# A nanobody against ribosomal protein bS16

An isoleucine at the very end of the chain marks this site on small ribosomal subunit protein bS16, from unclassified Candidatus Omnitrophota. Beside it lie helices bearing hydrophobic and charged side chains. All structures and binding outcomes here came from computation, not experiment.

Target sequence: MAAVIRLKRLGTKKKPHQRIIVIDSHKGRDMKAIEELGFYDPTKTPAFGNLKKERILHWIKMGAKPSPAVANIFRKSGII

Starting nanobody: QVQLVESGGGLVQAGGTLKLSCAASGSTSSIDLMAWYRQAPGKQRELVASILADVFIDYADSVKGRFTISKDNAENTLYLRMNSLKPEDTAVYYCKASRYTNSYTTRYWGQGTQVTVSS

Numbering is sequential along each chain, rather than an antibody scheme. Each mutant was made from, and compared with, the template: the best design so far. Edited positions belong to the nanobody, and the residues they touch belong to the target.

## 1. D32G + Y100L

D32 in CDR1 rested on L57, while Y100 in CDR3 lay against K53, L57 and I79 and hydrogen-bonded to the I79 backbone. The modelled interaction got much weaker. No reliable pose emerged, perhaps because both edits trimmed packing around L57 and leucine lacks tyrosine's hydroxyl.

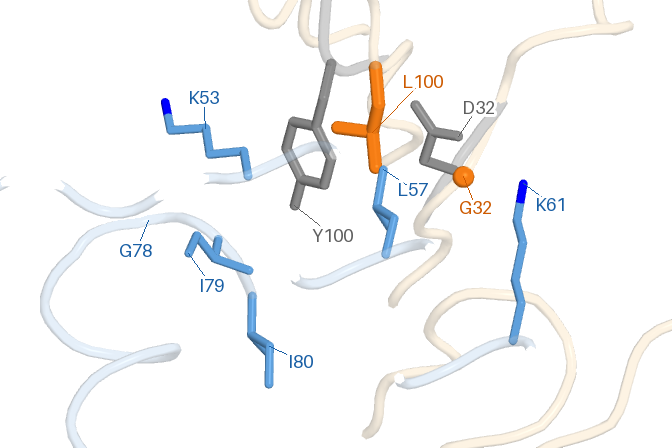
Y100L + D32G overlaid on the template's pose near K53, L57 and I79, with old side chains gray, new ones orange and target residues blue. Only one of the repeated predictions is pictured each time, with dashes for its possible hydrogen bonds; the text goes by what most predictions agree on, which may be fewer bonds.

## 2. S50T + N102D

S50 in CDR2 grazed I80, and the backbone of N102 in CDR3 hydrogen-bonded to E54. The calculation disfavored this mutant. Its placement was uncertain; threonine's extra methyl may have been awkward near I80, but the edits could not be separated.

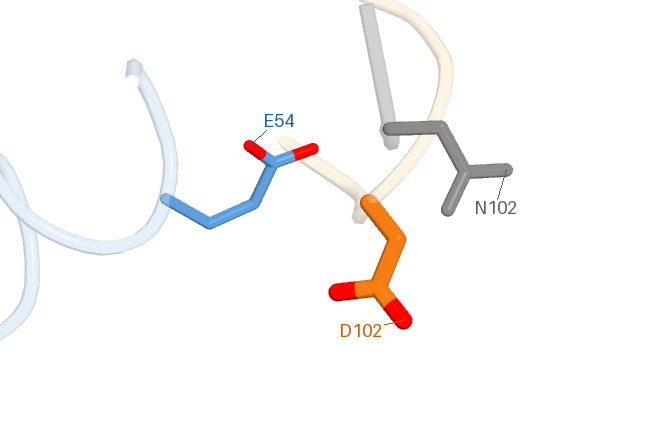
N102D beside target E54.

## 3. S50A + L52N

S50 only brushed I80, whereas L52 in CDR2 sat against L57, I60 and I79. By the model, this mutant was far less likely to bind. It had no dependable pose, plausibly because a polar amide suits that hydrophobic patch poorly.

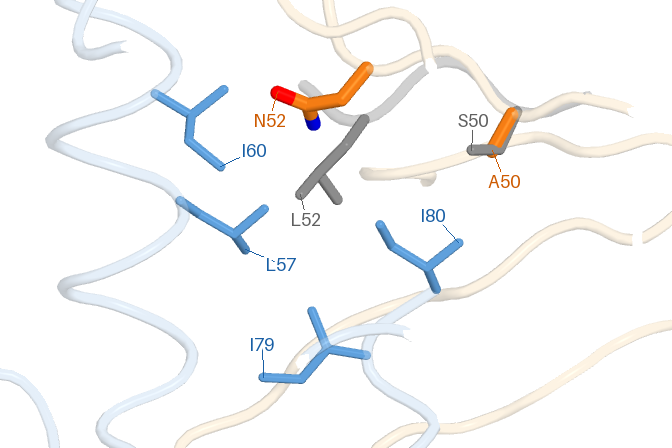
L52N + S50A overlaid on the template's pose near L57, I60, I79 and I80.

## 4. T101S + R107V

In CDR3, T101 skimmed E54 and R107 hydrogen-bonded to the G78 backbone. Predicted affinity hardly moved, and the template stayed. S101 still skimmed E54 and V107 made no lasting contact, suggesting that the arginine's bond was dispensable.

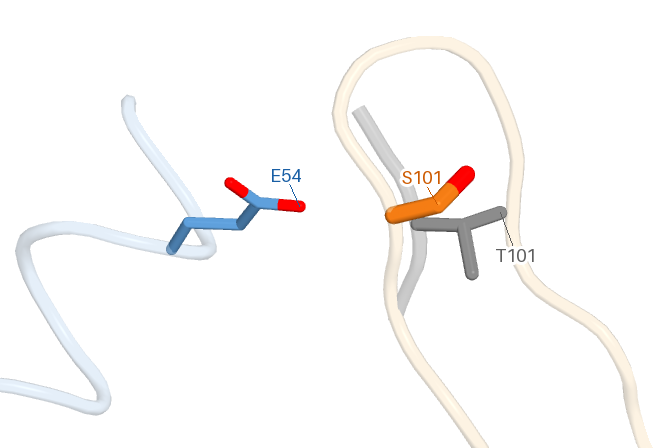
T101S beside target E54.

## 5. D32V + Y104R

D32 lay on L57, and Y104 in CDR3 lightly touched K53. The pair was expected to reduce affinity sharply. No trustworthy pose was found. Arginine might have been repelled by K53, though neither edit was tested alone.

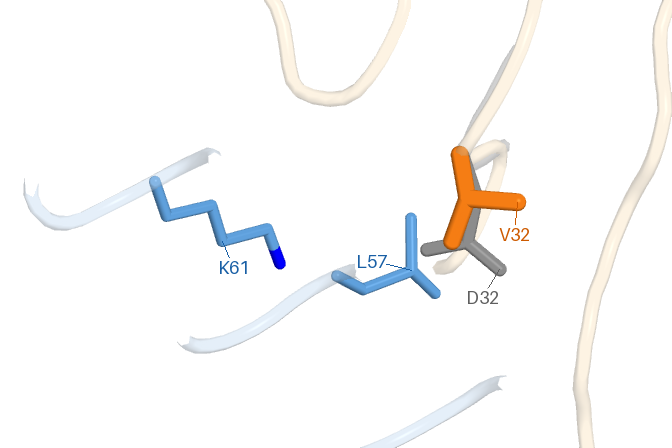
D32V overlaid on the template's pose near L57 and K61.

## 6. V55T + D58Y

In CDR2, V55 contacted I60 and D58 formed a salt bridge with R75. The calculation rated the mutant about level with the template, which was retained. T55 hydrogen-bonded to the I60 backbone, Y58 lay against R75 and I80, and Y100 replaced R107 in bonding to the G78 backbone. The new contacts may have offset the lost salt bridge.

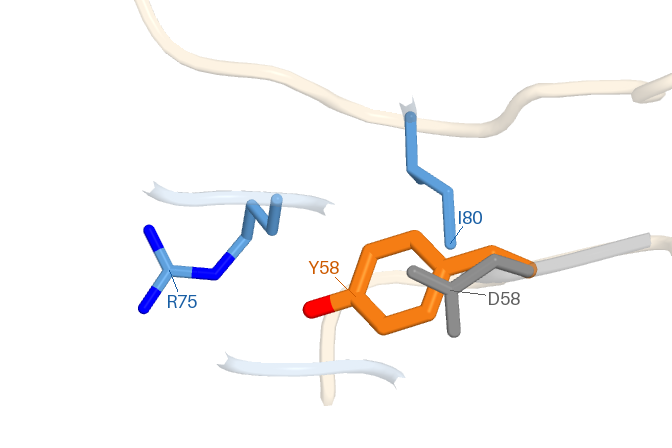
D58Y beside target R75 and I80.

## 7. D32Y + Y100T

D32 touched L57; Y100 spanned K53, L57 and I79 and bonded to the I79 backbone. The calculation strongly disfavored the mutant and could not place it reliably. Threonine, like leucine earlier, probably lacked tyrosine's reach, although position 32 changed both times too.

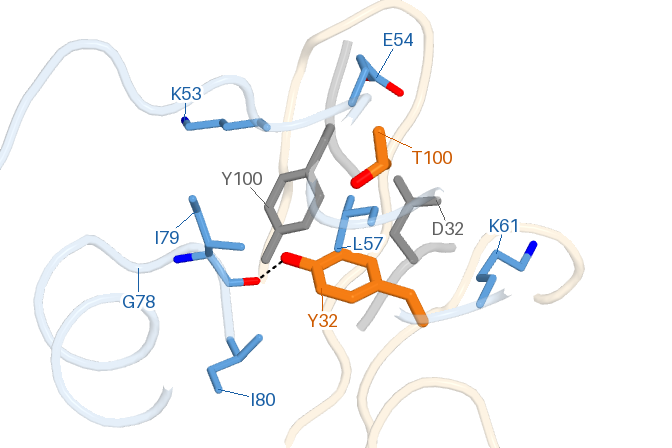
Y100T + D32Y near target K53, L57 and I79.

## 8. L52I + T101V

L52 nestled against L57, I60 and I79, while T101 just reached E54. The modelled interaction weakened, and the pose became uncertain. Isoleucine is as hydrophobic as leucine but branches nearer the backbone, so shape may have mattered.

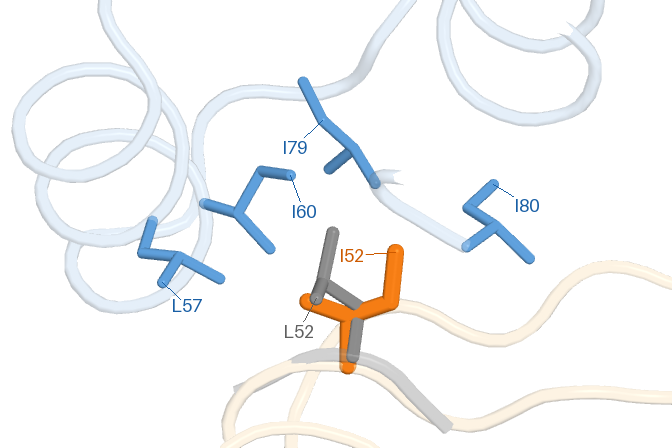
L52I among target L57, I60, I79 and I80.

## 9. L52F + S103N

L52 occupied the L57, I60 and I79 patch, and S103 in CDR3 had no stable contact. A large drop in affinity was predicted. The model settled on no pose, possibly because a rigid ring could not fit where leucine had.

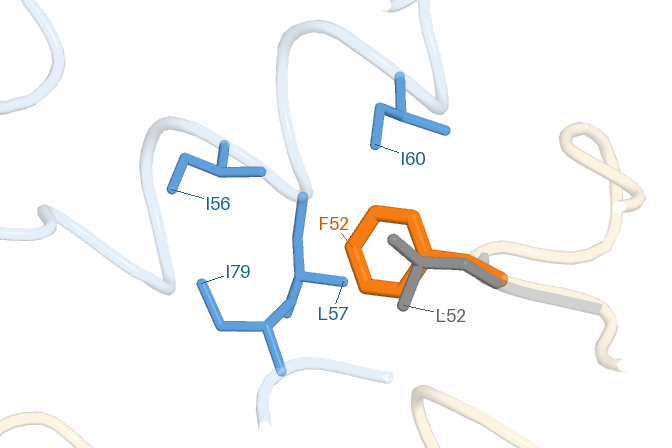
L52F overlaid on the template's pose near I56, L57, I60 and I79.

## 10. F56W + T106I

F56 in CDR2 rested on P66 and A71, while T106 in CDR3 had no regular partner. These edits were expected to enhance affinity, and the mutant became the template. W56 kept those contacts and also reached I60, F74 and I80; I106 remained uninvolved. The larger ring plausibly filled the hydrophobic surface better, though it was not tested alone.

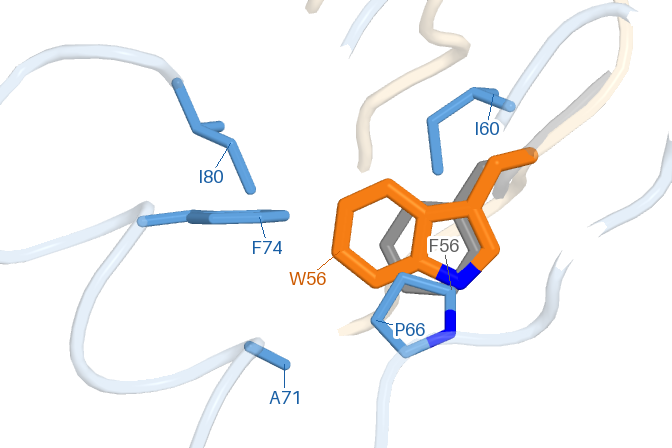
F56W among target I60, P66, A71, F74 and I80.

## 11. S50T + W56L

S50 grazed I80, and W56 covered I60, P66, A71, F74 and I80. The modelled interaction became far weaker, with no convincing pose. Leucine likely covered too little of this surface, but S50T had also appeared in a disfavored mutant before.

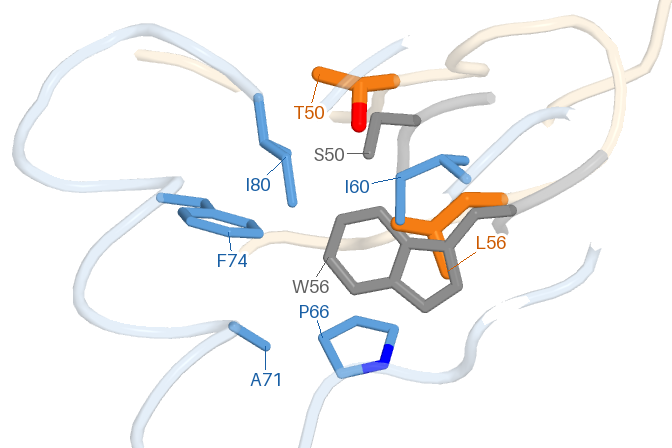
W56L + S50T near target I60, P66, A71, F74 and I80.

## 12. L52I + R107D

In this template, L52 touched L57 and I60, and R107 bonded to the G78 backbone. The model judged binding much less likely and gave no reliable pose. Isoleucine may again have fitted poorly, and aspartate could have been repelled by the target's nearby terminal carboxylate.

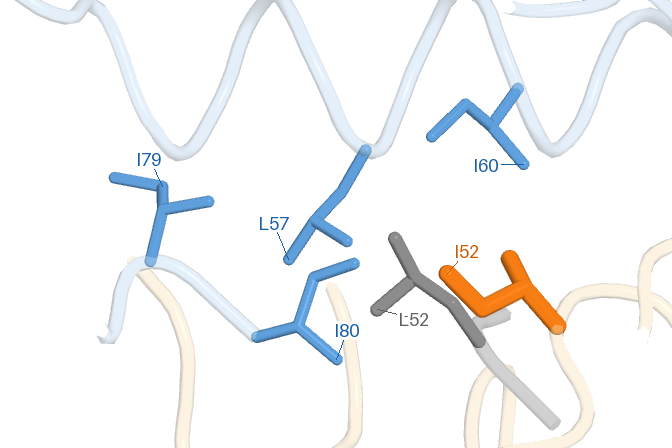
L52I near target L57, I60, I79 and I80.

## 13. L33N + W56F

L33 in CDR1 leaned on I80, while W56 stretched across I60, P66, A71, F74 and I80. This combination was heavily disfavored by the calculation. N33 only brushed I79 and I80, F56 held I60, P66 and I80 but lost A71 and F74, and R107's bond to G78 disappeared. Thinner hydrophobic packing was a plausible cause.

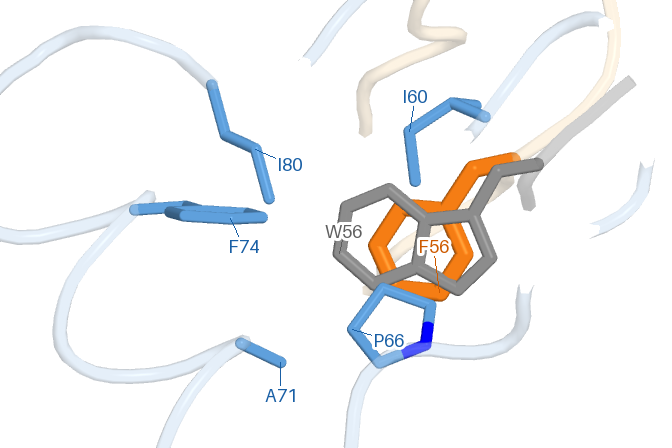
W56F among target I60, P66, A71, F74 and I80.

## 14. L33Q + S50D

L33 rested on I80, which S50 lightly touched. The edits were expected to reduce affinity greatly. The pose was unresolved, perhaps because aspartate brought a negative charge near the hydrophobic side chain and terminal carboxylate of I80.

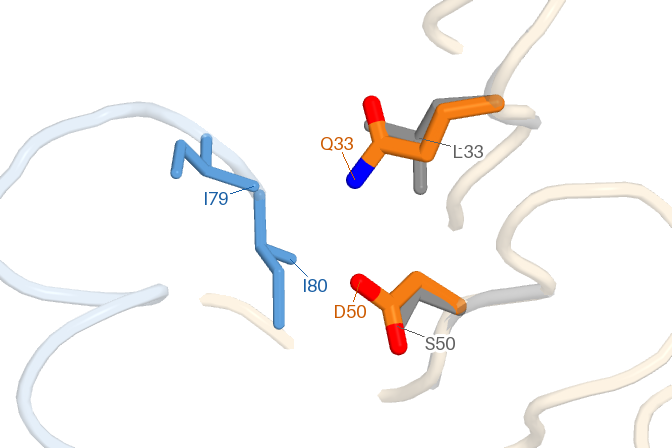
L33Q + S50D overlaid on the template's pose near I79 and I80.

## 15. D32V + L33N

D32 contacted L57, and L33 contacted I80. The modelled interaction got stronger, making this the new template. V32 and N33 kept those partners, and S50 and L52 now pressed on I80, while A53 lost I60 and R107 lost its G78 bond. Valine may suit L57 better than a charged group, and asparagine may have let I80 settle against CDR2. Both edits had appeared in strongly disfavored mutants, so their companions evidently mattered.

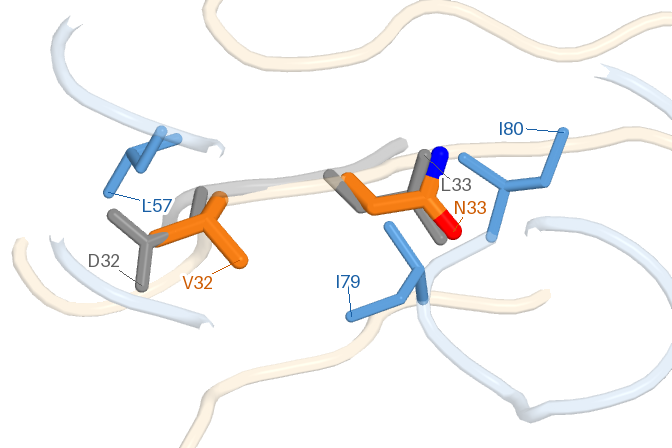
L33N + D32V near target L57, I79 and I80.

## 16. V55S + R107G

V55 sat on I60, and R107 now only skimmed G78 and I80. By the model, binding became far less likely, and no firm pose remained. Serine offers less packing than valine or threonine, and glycine may have loosened CDR3.

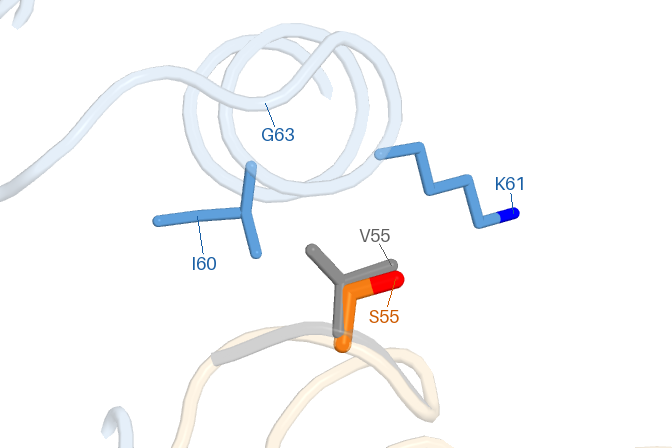
V55S overlaid on the template's pose near I60, K61 and G63.

## 17. A53V + N102D

A53 in CDR2 touched K61, and N102 now grazed K53. The calculation favored this mutant, and both edits were kept. V53 reached L57 and I60 as well as K61. D102 hydrogen-bonded to the backbone of K53 and E54, and both lay against E54 and bonded to it through its own backbone, despite their like charges. Fuller packing and aspartate capping the start of a helix could each have helped, although N102D had been disfavored alongside S50T.

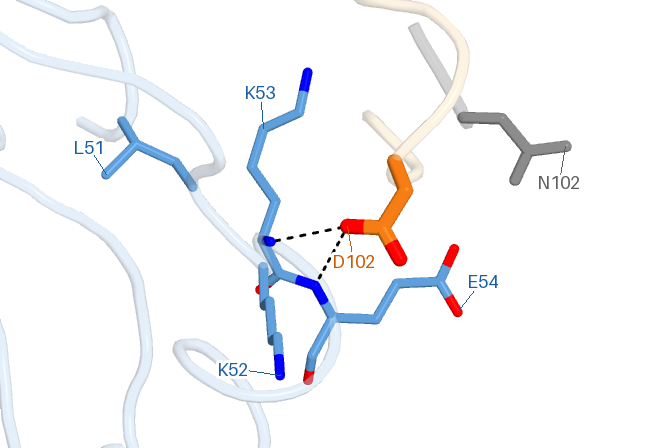
N102D near target L51, K52, K53 and E54.

## The final design

The last mutant was the overall best, carrying D32V + L33N + A53V + F56W + N102D + T106I. Its interface was confidently modelled, and its predicted binding was far stronger than the starting nanobody's.

Final sequence: QVQLVESGGGLVQAGGTLKLSCAASGSTSSIVNMAWYRQAPGKQRELVASILVDVWIDYADSVKGRFTISKDNAENTLYLRMNSLKPEDTAVYYCKASRYTDSYTIRYWGQGTQVTVSS

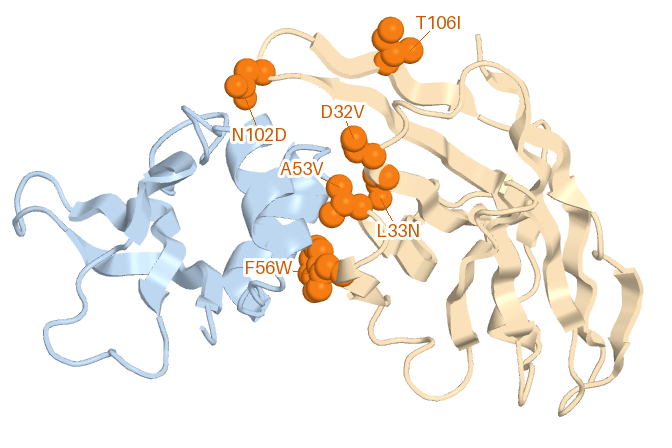
The final complex, with the target pale blue, the nanobody pale orange and side chains that differ from the start as orange spheres.

## What the predictions favor

The predictions favored close hydrophobic packing on the target's L57, I60 and I80. On the nanobody, that meant leucine at 52, valines at 32, 53 and 55, and tryptophan at 56 extending to P66, A71 and F74. Tyrosine at 100 joined packing to a hydrogen bond with the I79 backbone.

Polar nanobody residues completed the site: N33 and S50 against I80, K96 bonded to its backbone, D58 paired with R75, D102 on the backbone of K53 and E54, and T105 bonded to K53. Threonine at 55, tyrosine at 58, serine at 101 and valine at 107 appeared tolerable.

Every mutant that replaced S50, L52 or Y100, or shrank W56, was disfavored, as were those with arginine at 104, serine at 55, or aspartate or glycine at 107. These are the changes to avoid, bearing in mind that each was judged alongside another edit.